User: The target is an exonuclease domain-containing protein from Aneurinibacillus, and the binder is a nanobody, numbered sequentially along its chain.
Target sequence: MKHITTNWYKEKPVLDPQLIKEIQCMTETVREQAYPDRHLRNMRFIIFDTETTGFHPYAGDEIISIGAVIIENGQIQENNFFHEYICPTVSIPPVVTKLTGITDNDVQNAPPPLPVLHKFLHFIGENYLVAHCADFDMNFLNSKLKKLCKTKLYNPVIDTMTLAYHLLPTNKSYGLDMLLKQHEIKVEGRHTALGDAVMTADLYVRFIEELERRGIHTLHSLESYIKSMHLLRRRTESGYASL
Starting nanobody: QVQLQESGGGLVMTGGSLRLSCAVSGRSISKLVMAWFRQAPGKEREFVSGMVGSVGLSYSADSVKDRFTISRDKTKNTVYLQMNSLKPEDTAVYYCAAVDYGRSTTFSDINLYYYWGQGTQVTVSS

Here is the predicted structure of the unmutated complex.
């Protein structure tokens, strides 16, 4: 007598076609969005951060949490925040748990990526995104969106590490820890997605104030400032040091 | 398994102060979103103040934001509500509430909270 064992847990999740379609529609809506020039203090920004199992989104590492807050009228909108764990396909490496405090117990009953990405896209809407070392987080998000939904985020992105590089040219490093200390921002919940998003939001508000002192008041003037500075060579070191 | 126990309620004069405590067992407050709600006689339970246990993010209702402060002590696994400049309209049963950190997006949404204490009475006399 043969035992036939079916392990439904090993199969790839059945992807909900309706969620995929909704994600595709939301990203296409943003792709078509035009962003009129506005005073930076009158804009709504979504500041976000992710925690991951490693550094390589295209080599098997995965997002395990997303945290985000809203800045509106130059202030963090504290009542509404985003935080979700995401269940990974692998156990969390011990070094990641030591750094982030995230355990397998925290994520084992969390949703898979597709529902969490759907909720996140609703939270961010068509707004500008802000993150520290933003390419890292965008690569992880877009890796999952491309694999699961054949799409990507089209929201414009401001990188606070890039802003710091240009606003503080004498700094020896631009990692979040150094910048938080330099600006006397209280460190709470470091290496959690929501904690780092909140602290990045505090940093970003201060950078808006400094940009204004330099005569950069509007969205388009900020974008021109960043573009004029992008001629600097790509950094010789990876952005991973800022994580 | 998570249990919340409020304490610190009582009778106080208008303009006075009280500090409520919510002792949490069965889970670290660093893994929770914590809130205070209150219910006056004949009224619905309403949001007062909330915080993420591990992060410097908190929010208080407009009616109390200049007078009430939420805080925590991680070593005692306890959340506090410091209530100053108390008014008769603050008279209510105060409830501590919690939800797991990975599931919350709005402090003031009463339907997000899974764990509740039994409440502590606050009475503000004129």
């Amino acid at each position: 007598m043969k035992h036939i064992t079916t392990n439904w847990y090993k199969e790839k999740p059945v992807l909900d076609p309706q969620l995929i379609k909704e994600i595709q529609c939301m990203t296409e809506t943003v792709r078509e969005q035009a962003y009129p020039d506005r005073h930076l203090r009158n804009m709504r920004f979504i500041i976000f951060d992710t925690e991951t199992t490693g550094f390589h989104p295209y080599a098997g590492d995965e997002i395990i949490s997303i945290g985000a807050v809203i800045i509106e009228n130059g202030q963090i909108q504290e009542n509404n925040f985003f935080h979700e764990y995401i269940c990974p396909t692998v156990s969390i490496p011990p070094v990641v748990t030591k750094l982030t405090g995230i355990t397998d117990n925290d994520v084992q009953n969390a949703p898979p990526p597709l529902p969490v990405l759907h909720k996140f896209l609703h939270f961010i809407g068509e707004n500008y995104l802000v993150a520290h070392c933003a390419d890292f987080d965008m690569n992880f998000l877009n890796s999952k969106l491309k694999k699961l939904c054949k799409t990507k985020l089209y929201n414009p992105v401001i990188d606070t590490m890039t802003l710091a590089y240009h606003l503080l040219p004498t700094n020896k490093s631009y990692g979040l820890d150094m910048l938080l200390k330099q600006h006397e921002i209280k460190v709470e919940g470091r290496h959690t997605a929501l904690g780092d998003a909140v602290m990045t939001a505090d940093l970003y508000v201060r950078f808006i104030e400094e940009l204004e002192r330099r005569g950069i008041h509007t969205l388009h003037s900020l974008e021109s400032y960043i573009k004029s500075m992008h001629l600097l060579r790509r950094r010789t070191e990876s952005g991973y040091a800022s994580l | 398994q998570v249990q919340l126990q409020e304490s610190g309620g009582g009778l106080v004069m208008t303009g006075g102060s009280l500090r409520l405590s919510c002792a949490v067992s069965g889970r670290s407050i660093s893994k929770l979103v914590m809130a205070w709600f209150r219910q006056a006689p004949g009224k619905e339970r309403e949001f007062v103040s909330g915080m993420v246990g591990s992060v410097g993010l908190s929010y208080s209702a407009d009616s109390v934001k200049d007078r009430f402060t939420i805080s925590r002590d991680k070593t005692k696994n306890t959340v506090y509500l410091q209530m100053n400049s108390l008014k008769p309209e603050d008279t209510a049963v105060y409830y501590c509430a919690a939800v797991d950190y990975g599931r919350s997006t709005t402090f003031s949404d009463i339907n997000l909270y899974y764990y509740w204490g039994q409440g502590t009475q606050v009475t503000v006399s004129s």
Whether each change strengthens, weakens or preserves binding is judged by computation, and the structures are modelled too; nothing here is measured. Take the starting design as the current lead. If the binder carried Y59F+G102S+T106I+S108P, one mutation in CDR2 and three in CDR3, how would it fare against the target?

Advisor: Likely much worse than the current lead, which stays unchanged. In the lead, binder T106 hydrogen-bonds to target N80, and S108 hydrogen-bonds to target N79 through both backbone and side chain. In the mutant, I106 only packs against N80, and P108 has little more than a glancing contact with N79. F59 still packs on target E78 and N79, as Y59 did, and S102 gains packing on Y85. The lost polar contacts with the asparagines may explain the drop, but four mutations together can't be separated.

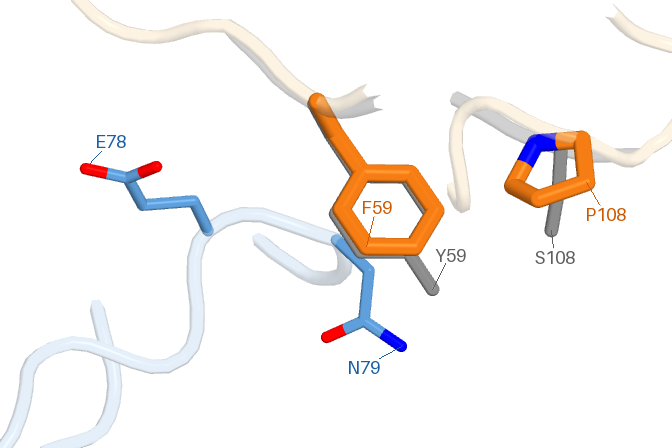
Y59F and S108P near target E78 and N79, with the old side chains in gray, the new ones in orange and the target's residues in blue. Throughout, dashed lines are the polar contacts of just the one model drawn; the text follows the consensus of the predictions, so the two can differ.

User: Could you tell me whether Y101L alone, in CDR3, is likely to hurt the interaction?

Advisor: No, the interaction probably stays about the same, so the lead is kept. Y101 packs on target H83, Y85 and L194, and its backbone hydrogen-bonds to H83. L101 gives up Y85 and L194 but keeps both contacts with H83. Binder T106 also loses its hydrogen bond to target N80. The retained hold on H83 may be enough here, which would mean the tyrosine's aromatic ring is not essential.

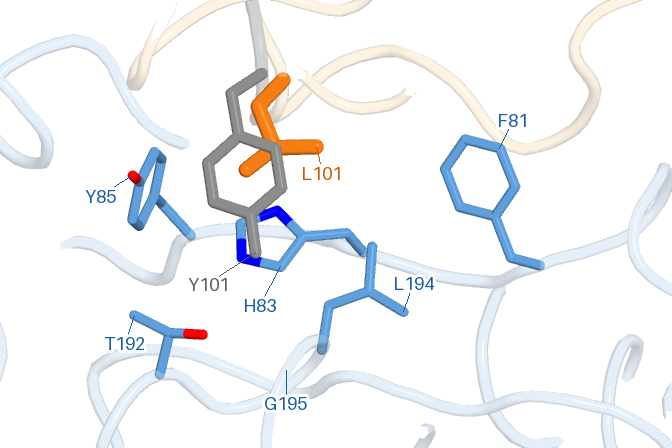
Y101L beside target F81, H83, Y85, T192, L194 and G195.

User: Estimate whether L57N+Y101W+T106I+S108P improves, impairs or maintains binding. That is one mutation in CDR2 and three in CDR3.

Advisor: It likely impairs binding badly, and the lead stands. L57 normally packs on target E78, F81, L194 and V198, while Y101, T106 and S108 make the contacts already described. For this mutant the modelling doesn't settle on a reliable placement of the binder, so there are no new contacts worth comparing. Polar N57 is probably a poor match for a patch that includes F81, L194 and V198, but the result can't be pinned on any one of the four.

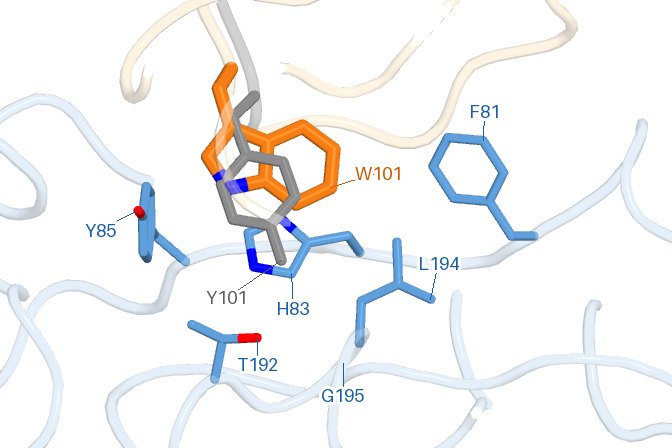
Y101W in the region of target F81, H83, Y85, T192, L194 and G195.

User: Might the T105Q mutant, changed in CDR3, be expected to bind the target more poorly?

Advisor: No; predicted binding is about the same, and the lead doesn't change. T105 pairs backbone to backbone with target F81 and packs on F82. Q105 keeps that pairing, and its packing moves to F81. Nearby, binder G102 and S104 gain backbone hydrogen bonds with target Y85 and H83. Since the pairing with F81 comes from the backbone, the side chain at 105 probably has some freedom.

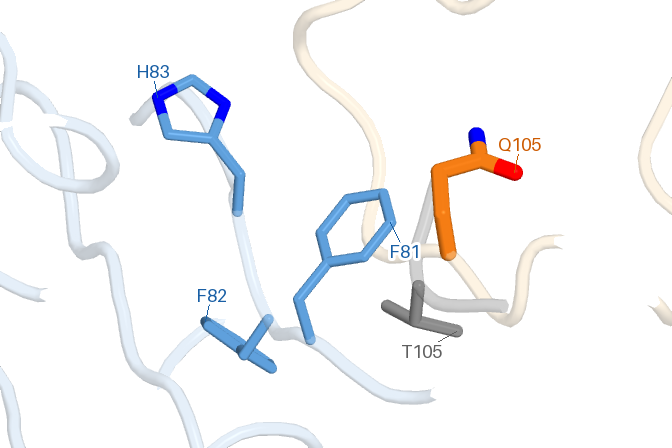
T105Q beside target F81, F82 and H83.

User: Were the binder to carry V55Y+R103S+T105H+S108L, one mutation in CDR2 and three in CDR3, how would it compare with the current lead?

Advisor: Likely much worse, so it isn't adopted. Oddly, some contacts grow. V55 packs on target L194 and G195, and Y55 reaches those plus E188, G189 and V198. H105 keeps the backbone pairing with F81 and adds a hydrogen bond to E84. R103 touches the target only lightly, and S103 does no more. At 108, though, both hydrogen bonds to N79 vanish, leaving L108 with a slight contact. Greasy leucine can't replace serine's side-chain hydrogen bond, which may contribute, but the contacts as a whole don't explain so large a fall.

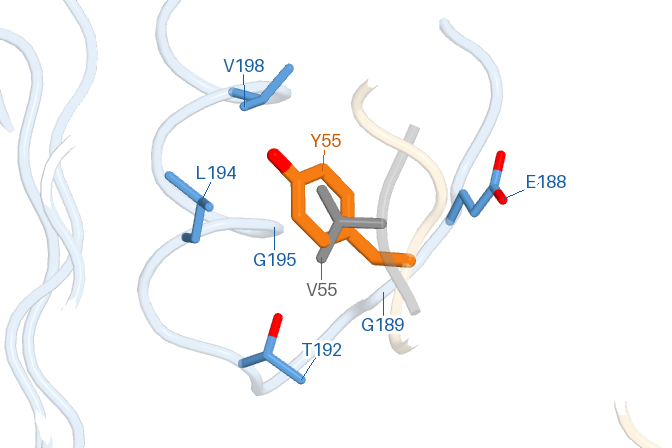
V55Y beside target E188, G189, T192, L194, G195 and V198.

User: Is S54M, in CDR2, likely to hurt the interaction?

Advisor: No, it probably leaves binding about where it was, and the lead remains. S54 pairs backbone to backbone with target G189. M54 loses that hydrogen bond but packs on T192 instead. The new packing plausibly offsets the lost bond.

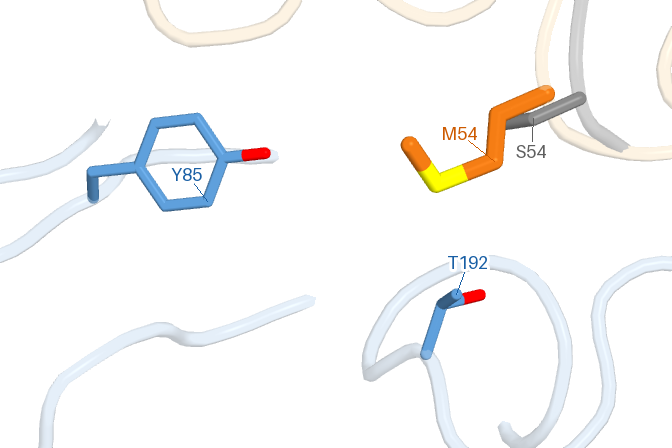
S54M beside target Y85 and T192.

User: Would you estimate that L57I+Y59F+Y101I+G102P improves, impairs or maintains binding? Two of these are in CDR2 and two in CDR3.

Advisor: It likely impairs binding severely, and the lead is retained. I57 still packs on target L194 and V198 but loses E78 and F81. F59 keeps N79 and loses E78. I101 packs on H83, without the backbone hydrogen bond to it or the packing on Y85 and L194. P102 gains packing on H83, E84 and Y85, where G102 had only light contact. Proline is rigid and may disturb the loop around it, but the four changes can't be told apart.

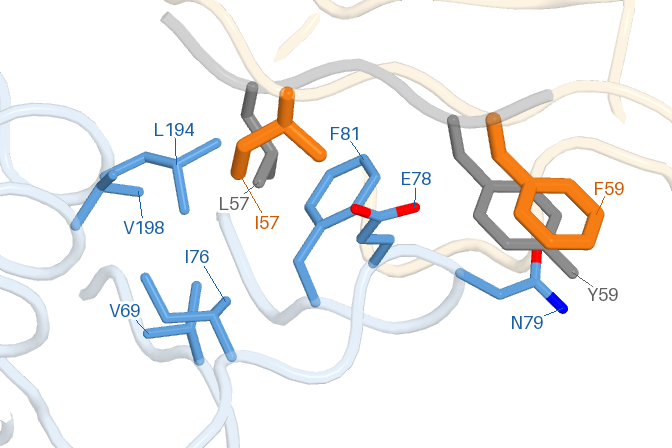
L57I and Y59F among target V69, I76, E78, N79, F81, L194 and V198.

User: Might K31N+S104T+T106P+S108G, with one mutation in CDR1 and three in CDR3, be expected to bind more poorly?

Advisor: Yes, much poorer binding is expected, and the lead holds. K31 forms a salt bridge with target D106 and hydrogen-bonds to the backbone of G101; N31 makes no lasting contact. S104 packs on F81, while T104 only brushes F81, F82 and H83. P106 loses the hydrogen bond to N80, and G108 loses both to N79. Losing the positive charge opposite D106 is a plausible part of the cost, though not one this group isolates.

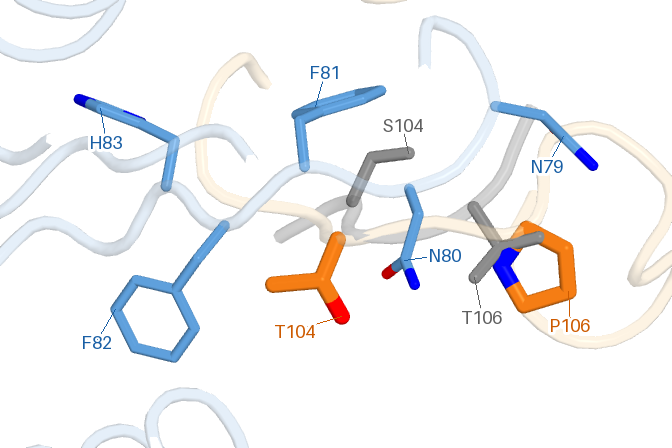
S104T and T106P near target N79, N80, F81, F82 and H83.

User: How would V52A+Y59A+S104G+T106I fare against the current lead, with two mutations in CDR2 and two in CDR3?

Advisor: Likely worse, so the lead is unchanged. V52 packs on target F81 and L194, and the smaller A52 only grazes L194. A59 still packs on E78 and N79. G104 swaps packing on F81 for a backbone pairing with H83, and I106 loses the hydrogen bond to N80. Trimming side chains probably leaves less greasy surface against F81, but no single mutation can be blamed.

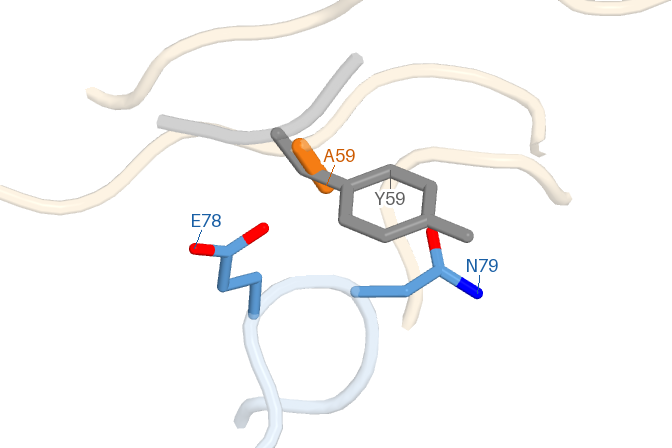
Y59A beside target E78 and N79.

User: Is G56L, a single mutation in CDR2, likely to hurt the interaction?

Advisor: No, it should actually help, and G56L joins the current lead. G56 offers only a backbone hydrogen bond to target E188. L56 gives that up but packs on K186 and E188, and binder K74, in the framework, gains a salt bridge with E188. A likely reason is that leucine covers target surface that glycine, with no side chain, leaves bare.

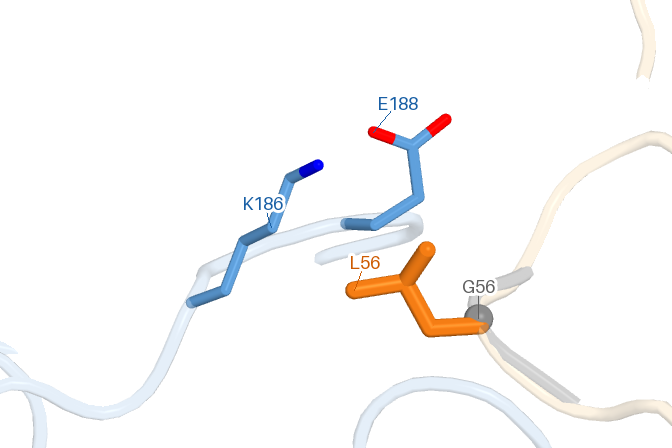
G56L beside target K186 and E188.

User: With L56 in place, does K31N+V52T+R103G+T106P improve, impair or maintain binding? The mutations fall in CDR1, CDR2 and, for the last two, CDR3.

Advisor: It likely impairs binding, so none of the four is carried forward. N31 now hydrogen-bonds to target Y85 and D106, but being uncharged it can't restore K31's salt bridge. T52 keeps V52's packing on F81 and L194. G103 gains backbone hydrogen bonds with H83 and E84, while P106 loses the one to N80. Binder K74 also loses its salt bridge with E188. Weaker charge pairing may be the reason, though the mutations can't be separated.

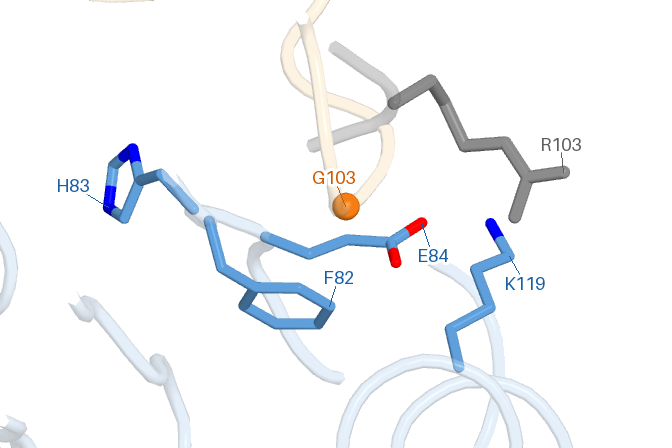
R103G near target F82, H83, E84 and K119, with the old binder laid onto the new pose.

User: Might S58K, in CDR2, be expected to bind more poorly than the current lead?

Advisor: No; predicted binding is about the same, and the lead stays put. S58 barely meets target E78, and K58 does no better. With so little contact before or after, there is probably little for the mutation to change.

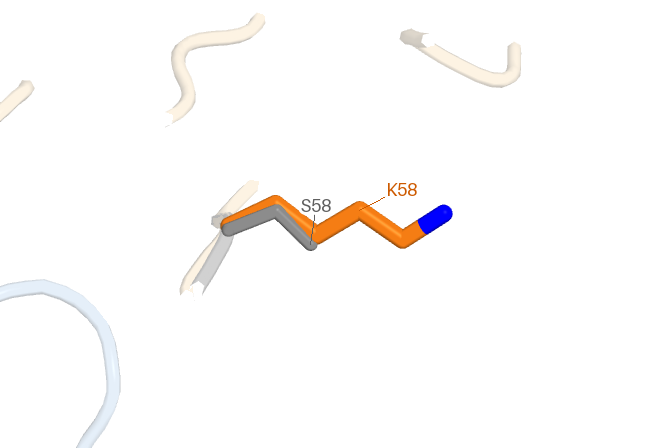
S58K, with no target residue close enough to be drawn.

User: Were the binder to carry V99K+Y101L+S104T+F107L, all in CDR3, how would it fare?

Advisor: Likely better than the current lead, so all four are carried forward alongside L56. Residue 99 makes no lasting contact either way. L101 keeps packing on target H83 but loses L194 and its backbone hydrogen bond. T104 still packs on F81 and adds a backbone pairing with H83. L107 keeps F81 and a backbone hydrogen bond to N79, but drops its packing on E78 and N79. Nearby, binder R103 gains packing on E84 and G102 a backbone hydrogen bond to H83. These gains may outweigh the losses; which mutation drives them is unknown.

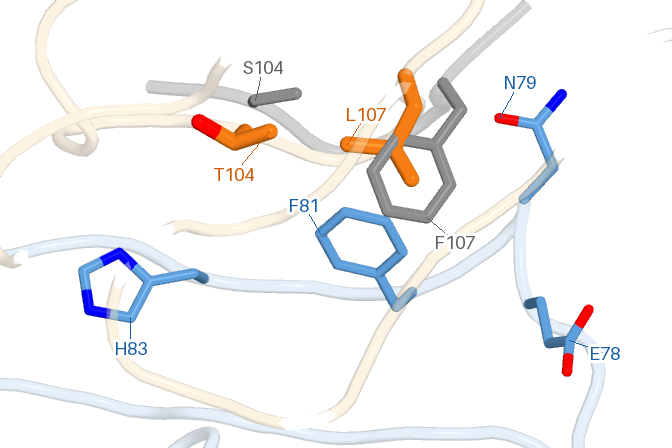
F107L and S104T near target E78, N79, F81 and H83.

User: Is L107I likely to hurt the interaction?

Advisor: Yes, it likely weakens it, and L107 is kept. I107 still packs on target F81 and even adds a backbone hydrogen bond with N79. Elsewhere, binder L57 loses L194, G102 loses its hydrogen bond to H83, and R103 loses packing on K119. Both side chains are greasy and equal in size, so shape may be what matters, but the contacts don't settle it.

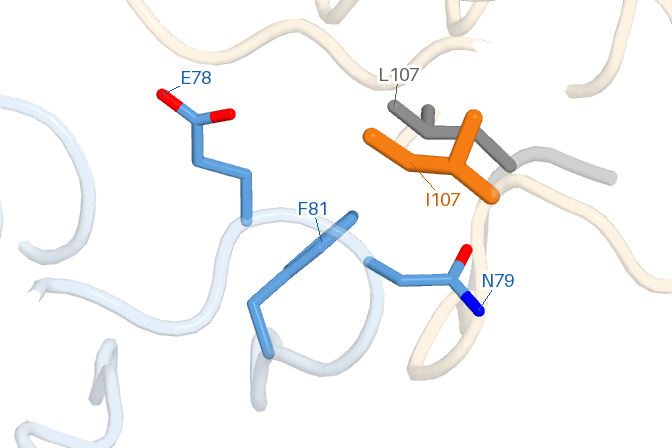
L107I beside target E78, N79 and F81.

User: Estimate whether T106Q, also in CDR3, improves, impairs or maintains binding.

Advisor: It likely maintains binding at about the same level, so T106 stays. In this lead, T106 hydrogen-bonds to target N79, both side chain and backbone. Q106 packs on N79 without those bonds, and binder S108 loses its backbone hydrogen bond to N79. Continued contact with N79 may compensate.

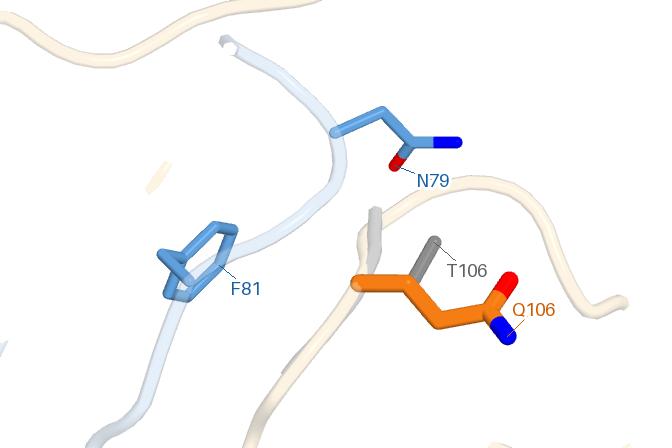
T106Q beside target N79 and F81.

User: Which design is best overall, then, and what does this target want from a binder?

Advisor: The best is the lead carrying G56L+V99K+Y101L+S104T+F107L, predicted to bind far better than the starting design.
Final nanobody: QVQLQESGGGLVMTGGSLRLSCAVSGRSISKLVMAWFRQAPGKEREFVSGMVGSVLLSYSADSVKDRFTISRDKTKNTVYLQMNSLKPEDTAVYYCAAKDLGRTTTLSDINLYYYWGQGTQVTVSS

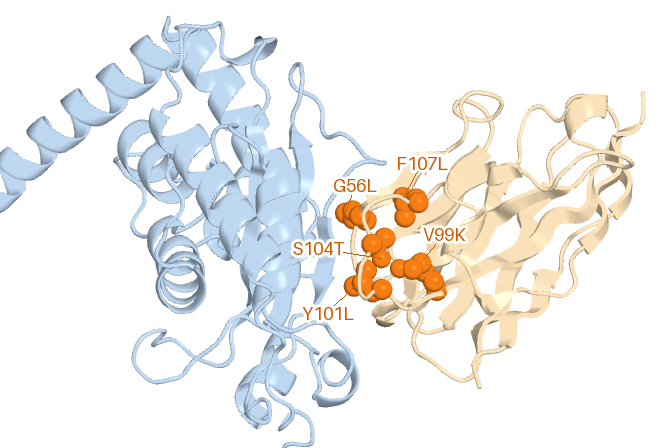
The whole final complex, with the target in pale blue, the binder in pale orange and the side chains that differ from the start as orange spheres.

User: And the lessons by position?

Advisor: The predictions favor greasy side chains in CDR2 against target F81, L194 and V198. L57 is the central one, and both replacements, N and I, sit in groups that fall badly. V52 packs there too. Leucine at 56 has the clearest support, since it helps on its own.

They also favor positive charge facing the target's acids: K31 opposite D106, and R72 and K74 near E188. Both groups with K31N do worse, though neither isolates it.

In CDR3, the advice is to keep the backbone pairing with F81 and the polar contacts with N79. S108 looks worth preserving, since P, L and G there all appear in groups that fall badly. At 106, T and Q both serve, while I and P appear only in losing groups. At 107, leucine is favored over isoleucine, a comparison made directly. At 101, leucine matches tyrosine when tested alone.

Positions 54, 58 and 105 tolerate the single mutations tried, so they offer freedom but no demonstrated gain. What the predictions warn against is giving up greasy packing, charge pairing and loop hydrogen bonds all at once. They also caution that extra contacts, like those of Y55, don't guarantee better predicted binding.